Interviewer: What is the target, and where does the binder sit?

Designer: The target is a thioredoxin from Bacteroidota. An 87-residue minibinder is modelled against its active-site motif and the neighboring loops. All structures and binding effects here come from computation rather than measurement.

Interviewer: The target sequence is: MKAIQNIEEYNQLIANSNNTPVLLDFYADWCGPCQTLLPTVEKLSKEYEGKVTIQKVNIEAVPELATLHKVRSIPNLVFIKNEKVVNTHIGLASEADLRTNLDTLSN

The starting binder is: QVRLDVTKKGFIYTDEEGEEEEGPVEVDADYDEDIIIQPVIFKAMQYVLKKMKIKDKEKKKQLYKQLEKEITSKLKKGEPVTVIIKQ

The predicted pose of the binder on its target:
């Protein structure tokens, strides 16, 4: 699963969201719940390849993106379609809930 | 050692010399549910990282674990939230 390195990669990803919706996982290395969620998001990123582009954002590496999305807690999952945020999820999520949201996003 | 207090009026940071500094006021005193505890932990982590200028990855992980455990426990019990942080 790819980690966004800068705002330029983000802008390209948003532009491509007109074709393939995007899930962003905002995290930090020190965040225990983020590390608990990561394996599930990684698994789903492979499973949804071609249907939803799933990438992660380290809030310390790219703080401007955390500010842009007004991230007030992590993990924070941001669902993007057609260049717009259509849903957000704060905190841990079950695989079942994530699949439901990803299926909705991709339809 | 450094001291962080989570109060209805915000964070109060006491440095190693005993000098107090008031932090952000965005702490809601009515923390009764799990869904609002994580924002408090997150804000506390960001504030302390900035004040103490912690760069070391392992120290950050230890700090987060301490803040998560102590803030969660004390907020759920309705106790005063005071966290002592060793450098």
């Amino acid at each position: 699963m790819k980690a966004i390195q800068n705002i330029e990669e983000y802008n390209q990803l948003i532009a491509n969201s007109n074709n393939t919706p995007v899930l962003l996982d905002f995290y930090a290395d020190w965040c225990g719940p983020c590390q608990t969620l990561l394996p599930t998001v990684e698994k789903l990123s492979k499973e949804y390849e071609g249907k939803v582009t799933i990438q992660k954002v380290n809030i310390e590496a790219v703080p401007e993106l955390a500010t842009l999305h007004k991230v007030r807690s992590i993990p924070n999952l941001v669902f993007i379609k057609n260049e717009k945020v259509v849903n957000t999820h704060i905190g841990l999520a079950s695989e079942a809930d994530l699949r439901t949201n990803l299926d909705t996003l991709s339809n | 050692q450094v001291r962080l207090d989570v109060t209805k009026k915000g964070f109060i940071y006491t440095d190693e010399e005993g000098e107090e500094e008031e932090g952000p006021v965005e702490v809601d005193a009515d923390y009764d549910e799990d869904i609002i505890i994580q924002p408090v932990i997150f804000k506390a982590m960001q504030y302390v990282l900035k004040k103490m200028k912690i760069k070391d990855k392992e120290k950050k992980k230890q700090l987060y674990k301490q803040l998560e455990k102590e803030i969660t426990s004390k907020l759920k019990k309705g106790e005063p939230v005071t966290v002592i942080i060793k450098q």

How does the replacement I35Q fare?

Designer: Binder Ile35, in helix 1, has no steady target contact. The candidate ranks better and becomes the running best. Glutamine makes no lasting contact either, so contacts don't explain the gain.

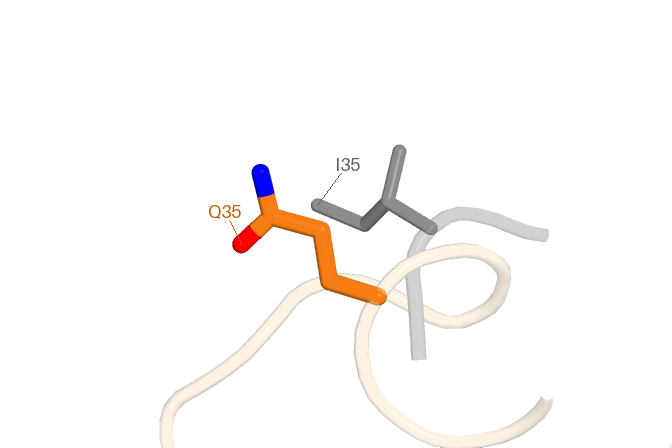
I35Q, with the old side chain gray and the new one orange; target residues, blue in these close-ups, are too distant to appear here. Only one of the repeated predictions is pictured each time, with dashes for its possible hydrogen bonds; only those that persist from model to model count as bonds in the text.

Interviewer: What about Y31W?

Designer: Tyr31 lies in a binder loop, without a stable hold on the target. The ranking is about level, so tyrosine stays. Tryptophan finds no partner, although binder Lys57 gains a salt bridge to target Asp29.

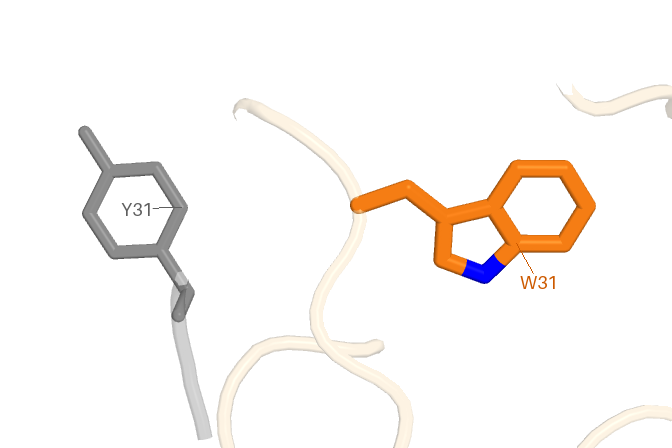
Y31W, with the old binder laid onto the new pose and no target residue near enough to draw.

Interviewer: What happens with F42D?

Designer: Phe42, on binder helix 1, nestles against target Trp30, Ile59, Val71, Arg72, Ser73 and Ile74. Aspartate is disfavored by the calculation. It hydrogen-bonds to Ser73 and the Ile74 backbone, and contacts shift elsewhere, but this probably cannot repay the loss of a ring covering a largely nonpolar patch.

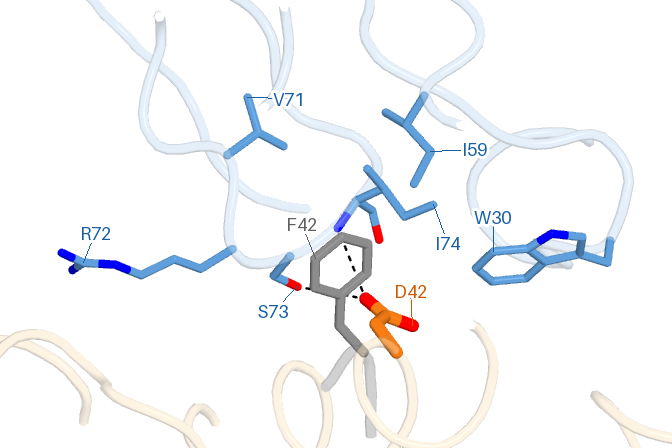
F42D amid target Trp30, Ile59 and Val71 through Ile74.

Interviewer: And D28L?

Designer: Asp28, in a binder loop, has no consistent target partner in the running best. The ranking hardly moves, and aspartate is kept. Leucine also fails to engage the target.

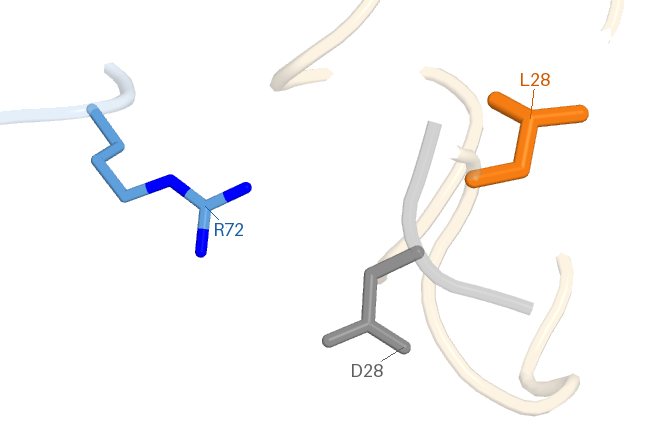
D28L near target Arg72.

Interviewer: How does K60R do?

Designer: Lys60, on binder helix 2, lies against target Trp30 and forms a salt bridge with target Glu60. This candidate ranks worse. Arginine keeps both interactions, but binder Lys57 comes away from target Asp29. The broader charged group may fit less comfortably, even though the charge is the same.

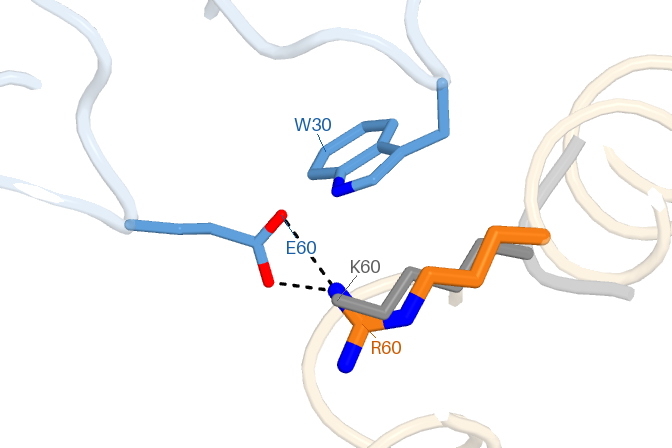
K60R with target Trp30 and Glu60.

Interviewer: What does M45Y do?

Designer: Met45, on binder helix 1, rests against target Trp30. Tyrosine is predicted to destabilize the complex greatly. No reliable bound arrangement emerges, so I can only infer that a rigid ring doesn't fit where flexible methionine does.

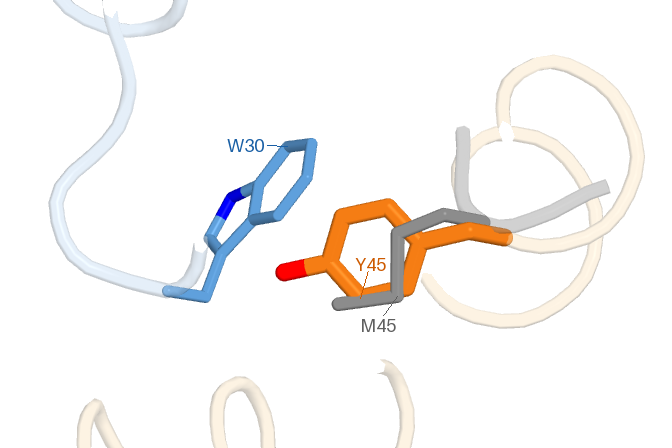
M45Y beside target Trp30, with the variant laid onto the earlier design's pose.

Interviewer: And P39A?

Designer: Pro39, in binder helix 1, just grazes target Arg72 and Ser73. The calculation strongly favors alanine, which joins I35Q in the running best. It touches those residues just as lightly, but binder Tyr31 now meets target Ile90. Alanine restores the backbone hydrogen-bond donor that proline lacks, which may regularize the helix and reposition the nearby loop.

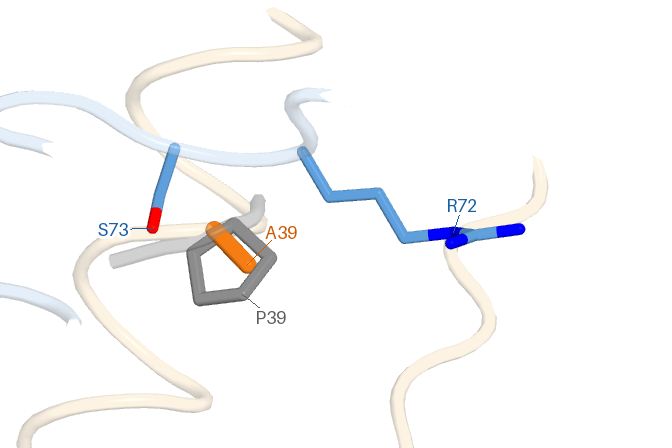
P39A near target Arg72 and Ser73.

Interviewer: What comes of L49F?

Designer: Leu49, on binder helix 1, contacts target Trp30. Phenylalanine ranks far worse. It still reaches Trp30, but binder Met45 no longer does, suggesting that the larger ring crowds out its neighbor.

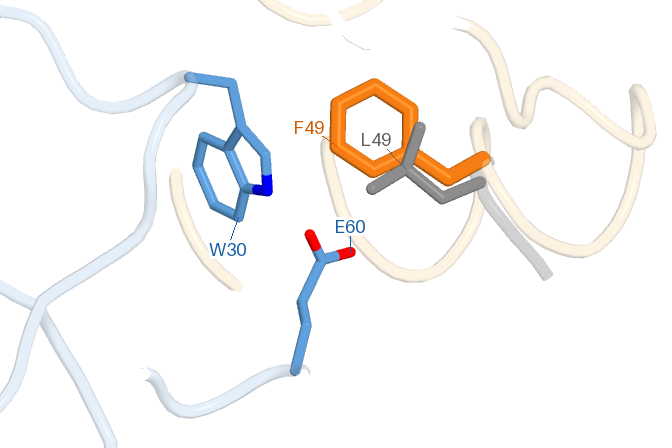
L49F with target Trp30 and Glu60.

Interviewer: How about E68V?

Designer: Glu68, on binder helix 2, brushes target Pro33. The result is essentially a tie, so glutamate remains. Valine has no steady contact and binder Tyr64 parts from Pro33, so this edge of the interface seems tolerant.

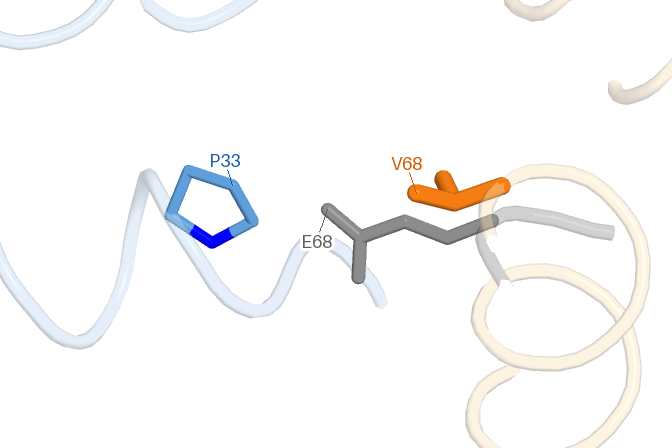
E68V near target Pro33.

Interviewer: What is predicted for Q35W?

Designer: Binder Gln35 now lightly touches target Ile90 from helix 1. Tryptophan is heavily disfavored. It settles against Ile90 while binder Tyr31 loses its place there, so the two rings may be competing for one surface.

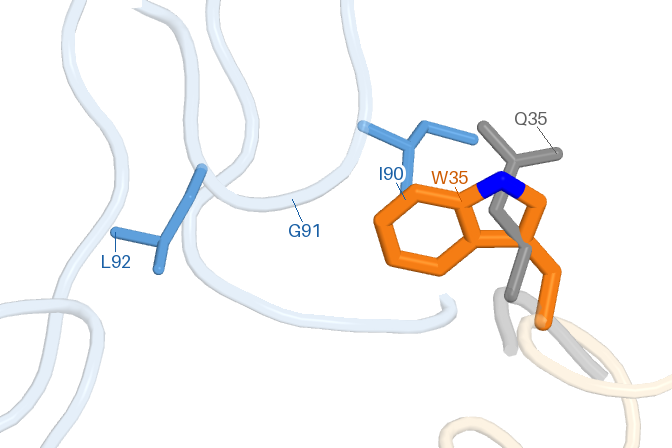
Q35W with target Ile90, Gly91 and Leu92.

Interviewer: And Y31W on the present running best?

Designer: The binder's loop residue Tyr31 starts out against target Ile90 this time. The candidate ranks better, and Y31W is carried forward. Tryptophan spans target Ile90 and Arg72. The same replacement is neutral before P39A, which suggests that alanine puts the loop where a larger ring becomes useful.

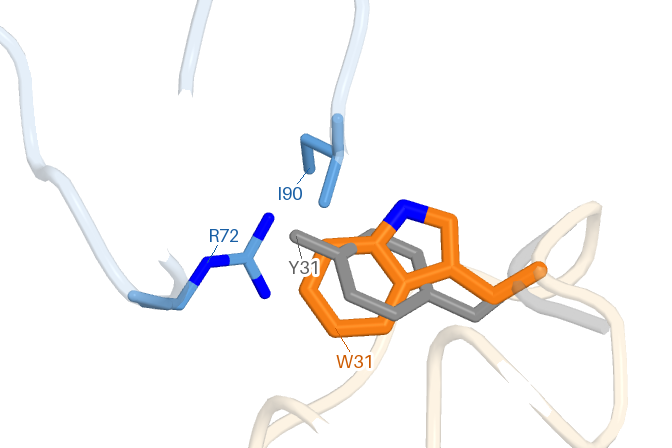
Y31W with target Arg72 and Ile90.

Interviewer: What about V27Y?

Designer: Val27, in a binder loop, skims target Arg72. The calculation shows no real preference, and valine stays. Tyrosine's contact is equally faint, and binder Glu26 loses a backbone hydrogen bond with Arg72 at no evident net cost.

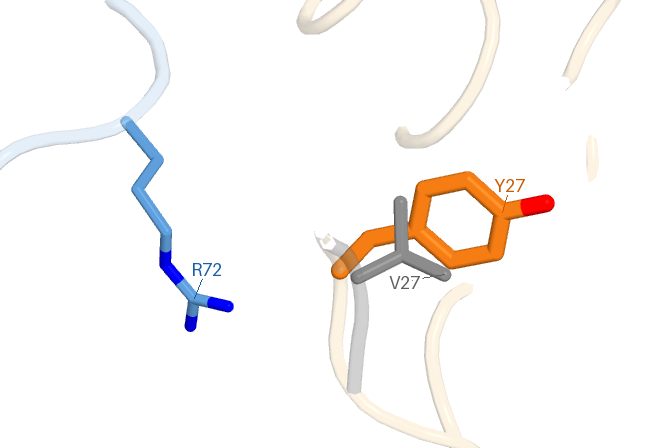
V27Y beside target Arg72.

Interviewer: How does P80S compare?

Designer: Pro80 is a binder loop residue with no persistent target contact. Serine ranks about the same and isn't adopted. It also stays off the target, which probably explains the indifference.

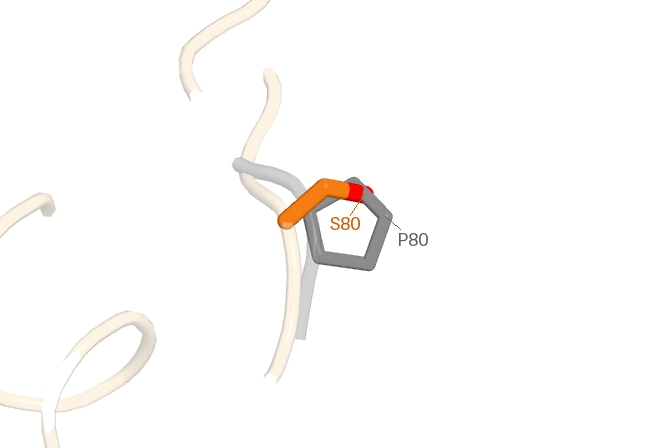
P80S, with no target residue close enough to show.

Interviewer: And L49I?

Designer: Binder Leu49 still leans on target Trp30 from helix 1. Predicted stability is about unchanged, so leucine is retained. Isoleucine preserves the contact, and binder Lys57 gains a salt bridge to target Asp29. Set beside L49F, this suggests that size matters more here than branching.

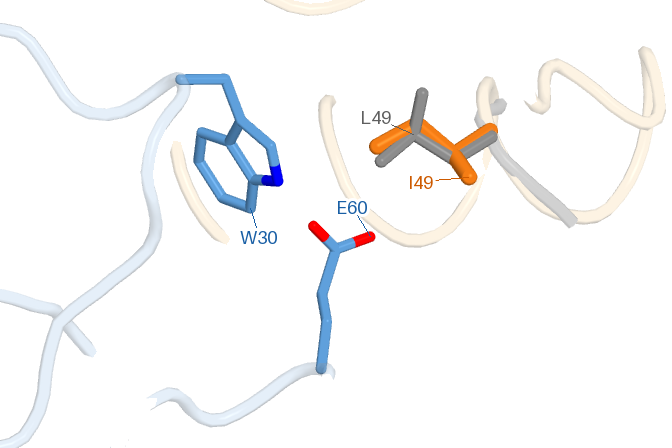
L49I with target Trp30 and Glu60.

Interviewer: What happens with F42P?

Designer: Binder Phe42 covers target Trp30, Ile59 and the loop from Val71 to Ile74. Proline ranks far worse, and the binder can't be placed with confidence. The replacement removes the aromatic surface, as aspartate does, and probably distorts helix 1 as well.

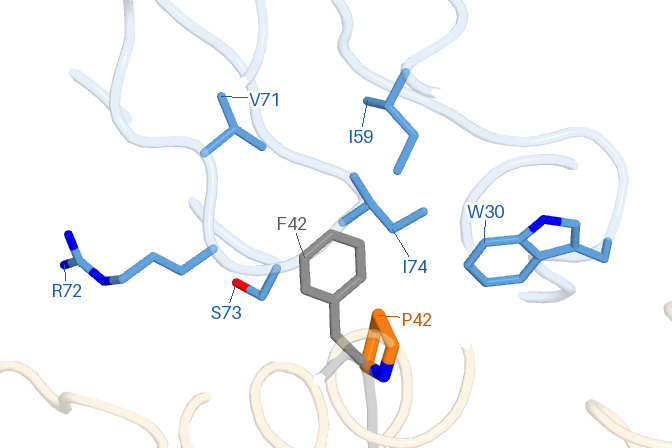
F42P with target Trp30, Ile59 and Val71 through Ile74.

Interviewer: How about K60F?

Designer: From helix 2, binder Lys60 touches target Trp30 and pairs with target Glu60. Phenylalanine is predicted to be severely destabilizing. It keeps the Trp30 contact but loses the salt bridge. Although some contacts form elsewhere, binder Met45 and Leu49 leave Trp30, and binder Tyr64 leaves target Cys31. Together with K60R, this suggests that both lysine's charge and its slender shape matter.

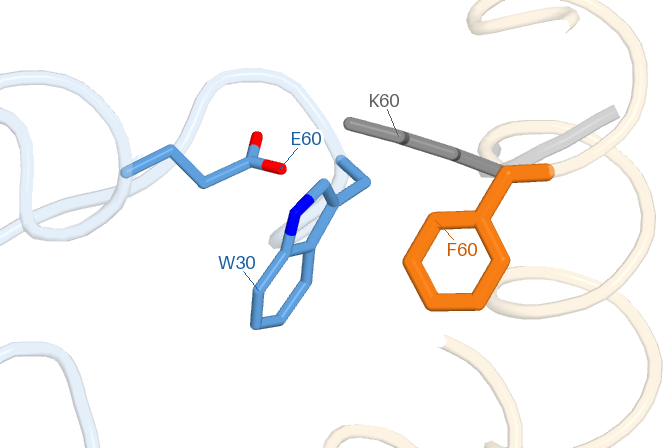
K60F with target Trp30 and Glu60.

Interviewer: And E17N?

Designer: Glu17 sits in a binder loop without a regular target partner. The candidate ranks about level and isn't kept. Asparagine has no partner either, consistent with a position outside the interface.

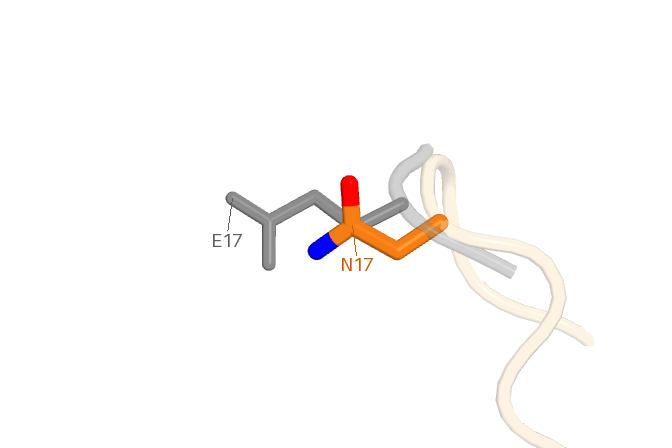
E17N, with no target residue within drawing distance.

Interviewer: Which design is best overall?

Designer: The one carrying Y31W, I35Q and P39A. It ranks far better than the start, and its interface is predicted with confidence. Its sequence is: QVRLDVTKKGFIYTDEEGEEEEGPVEVDADWDEDQIIQAVIFKAMQYVLKKMKIKDKEKKKQLYKQLEKEITSKLKKGEPVTVIIKQ

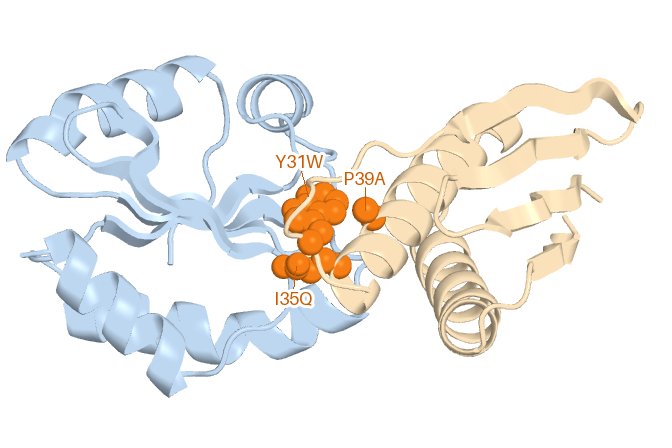
The final complex, with the target pale blue, the binder pale orange and the side chains from Y31W, I35Q and P39A as orange spheres.

Interviewer: What does this target want from a binder?

Designer: The predictions favor a snug enclosure of target Trp30 by binder Phe42, Met45, Leu49, Lys60, Lys61 and Tyr64. Among the residues compared, they prefer an aromatic ring at binder position 42, flexible methionine at 45, a medium aliphatic side chain at 49, and lysine at 60 to pair with target Glu60. Binder Tyr64 also meets target Cys31 and Pro33, and binder Lys57 meets target Asp29, but no candidate tests positions 57, 61 or 64.

Beside that core, they favor tryptophan at binder position 31 across target Arg72 and Ile90, supported by alanine at 39 and with glutamine at 35. Binder Glu26 and Asp28 add polar contacts to Arg72.

They disfavor aspartate or proline at binder position 42, arginine at 60, and the bulky rings tried at 35, 45, 49 and 60. A ring that touches the target can still cost its neighbors their contacts, while loop replacements that engage nothing make little predicted difference.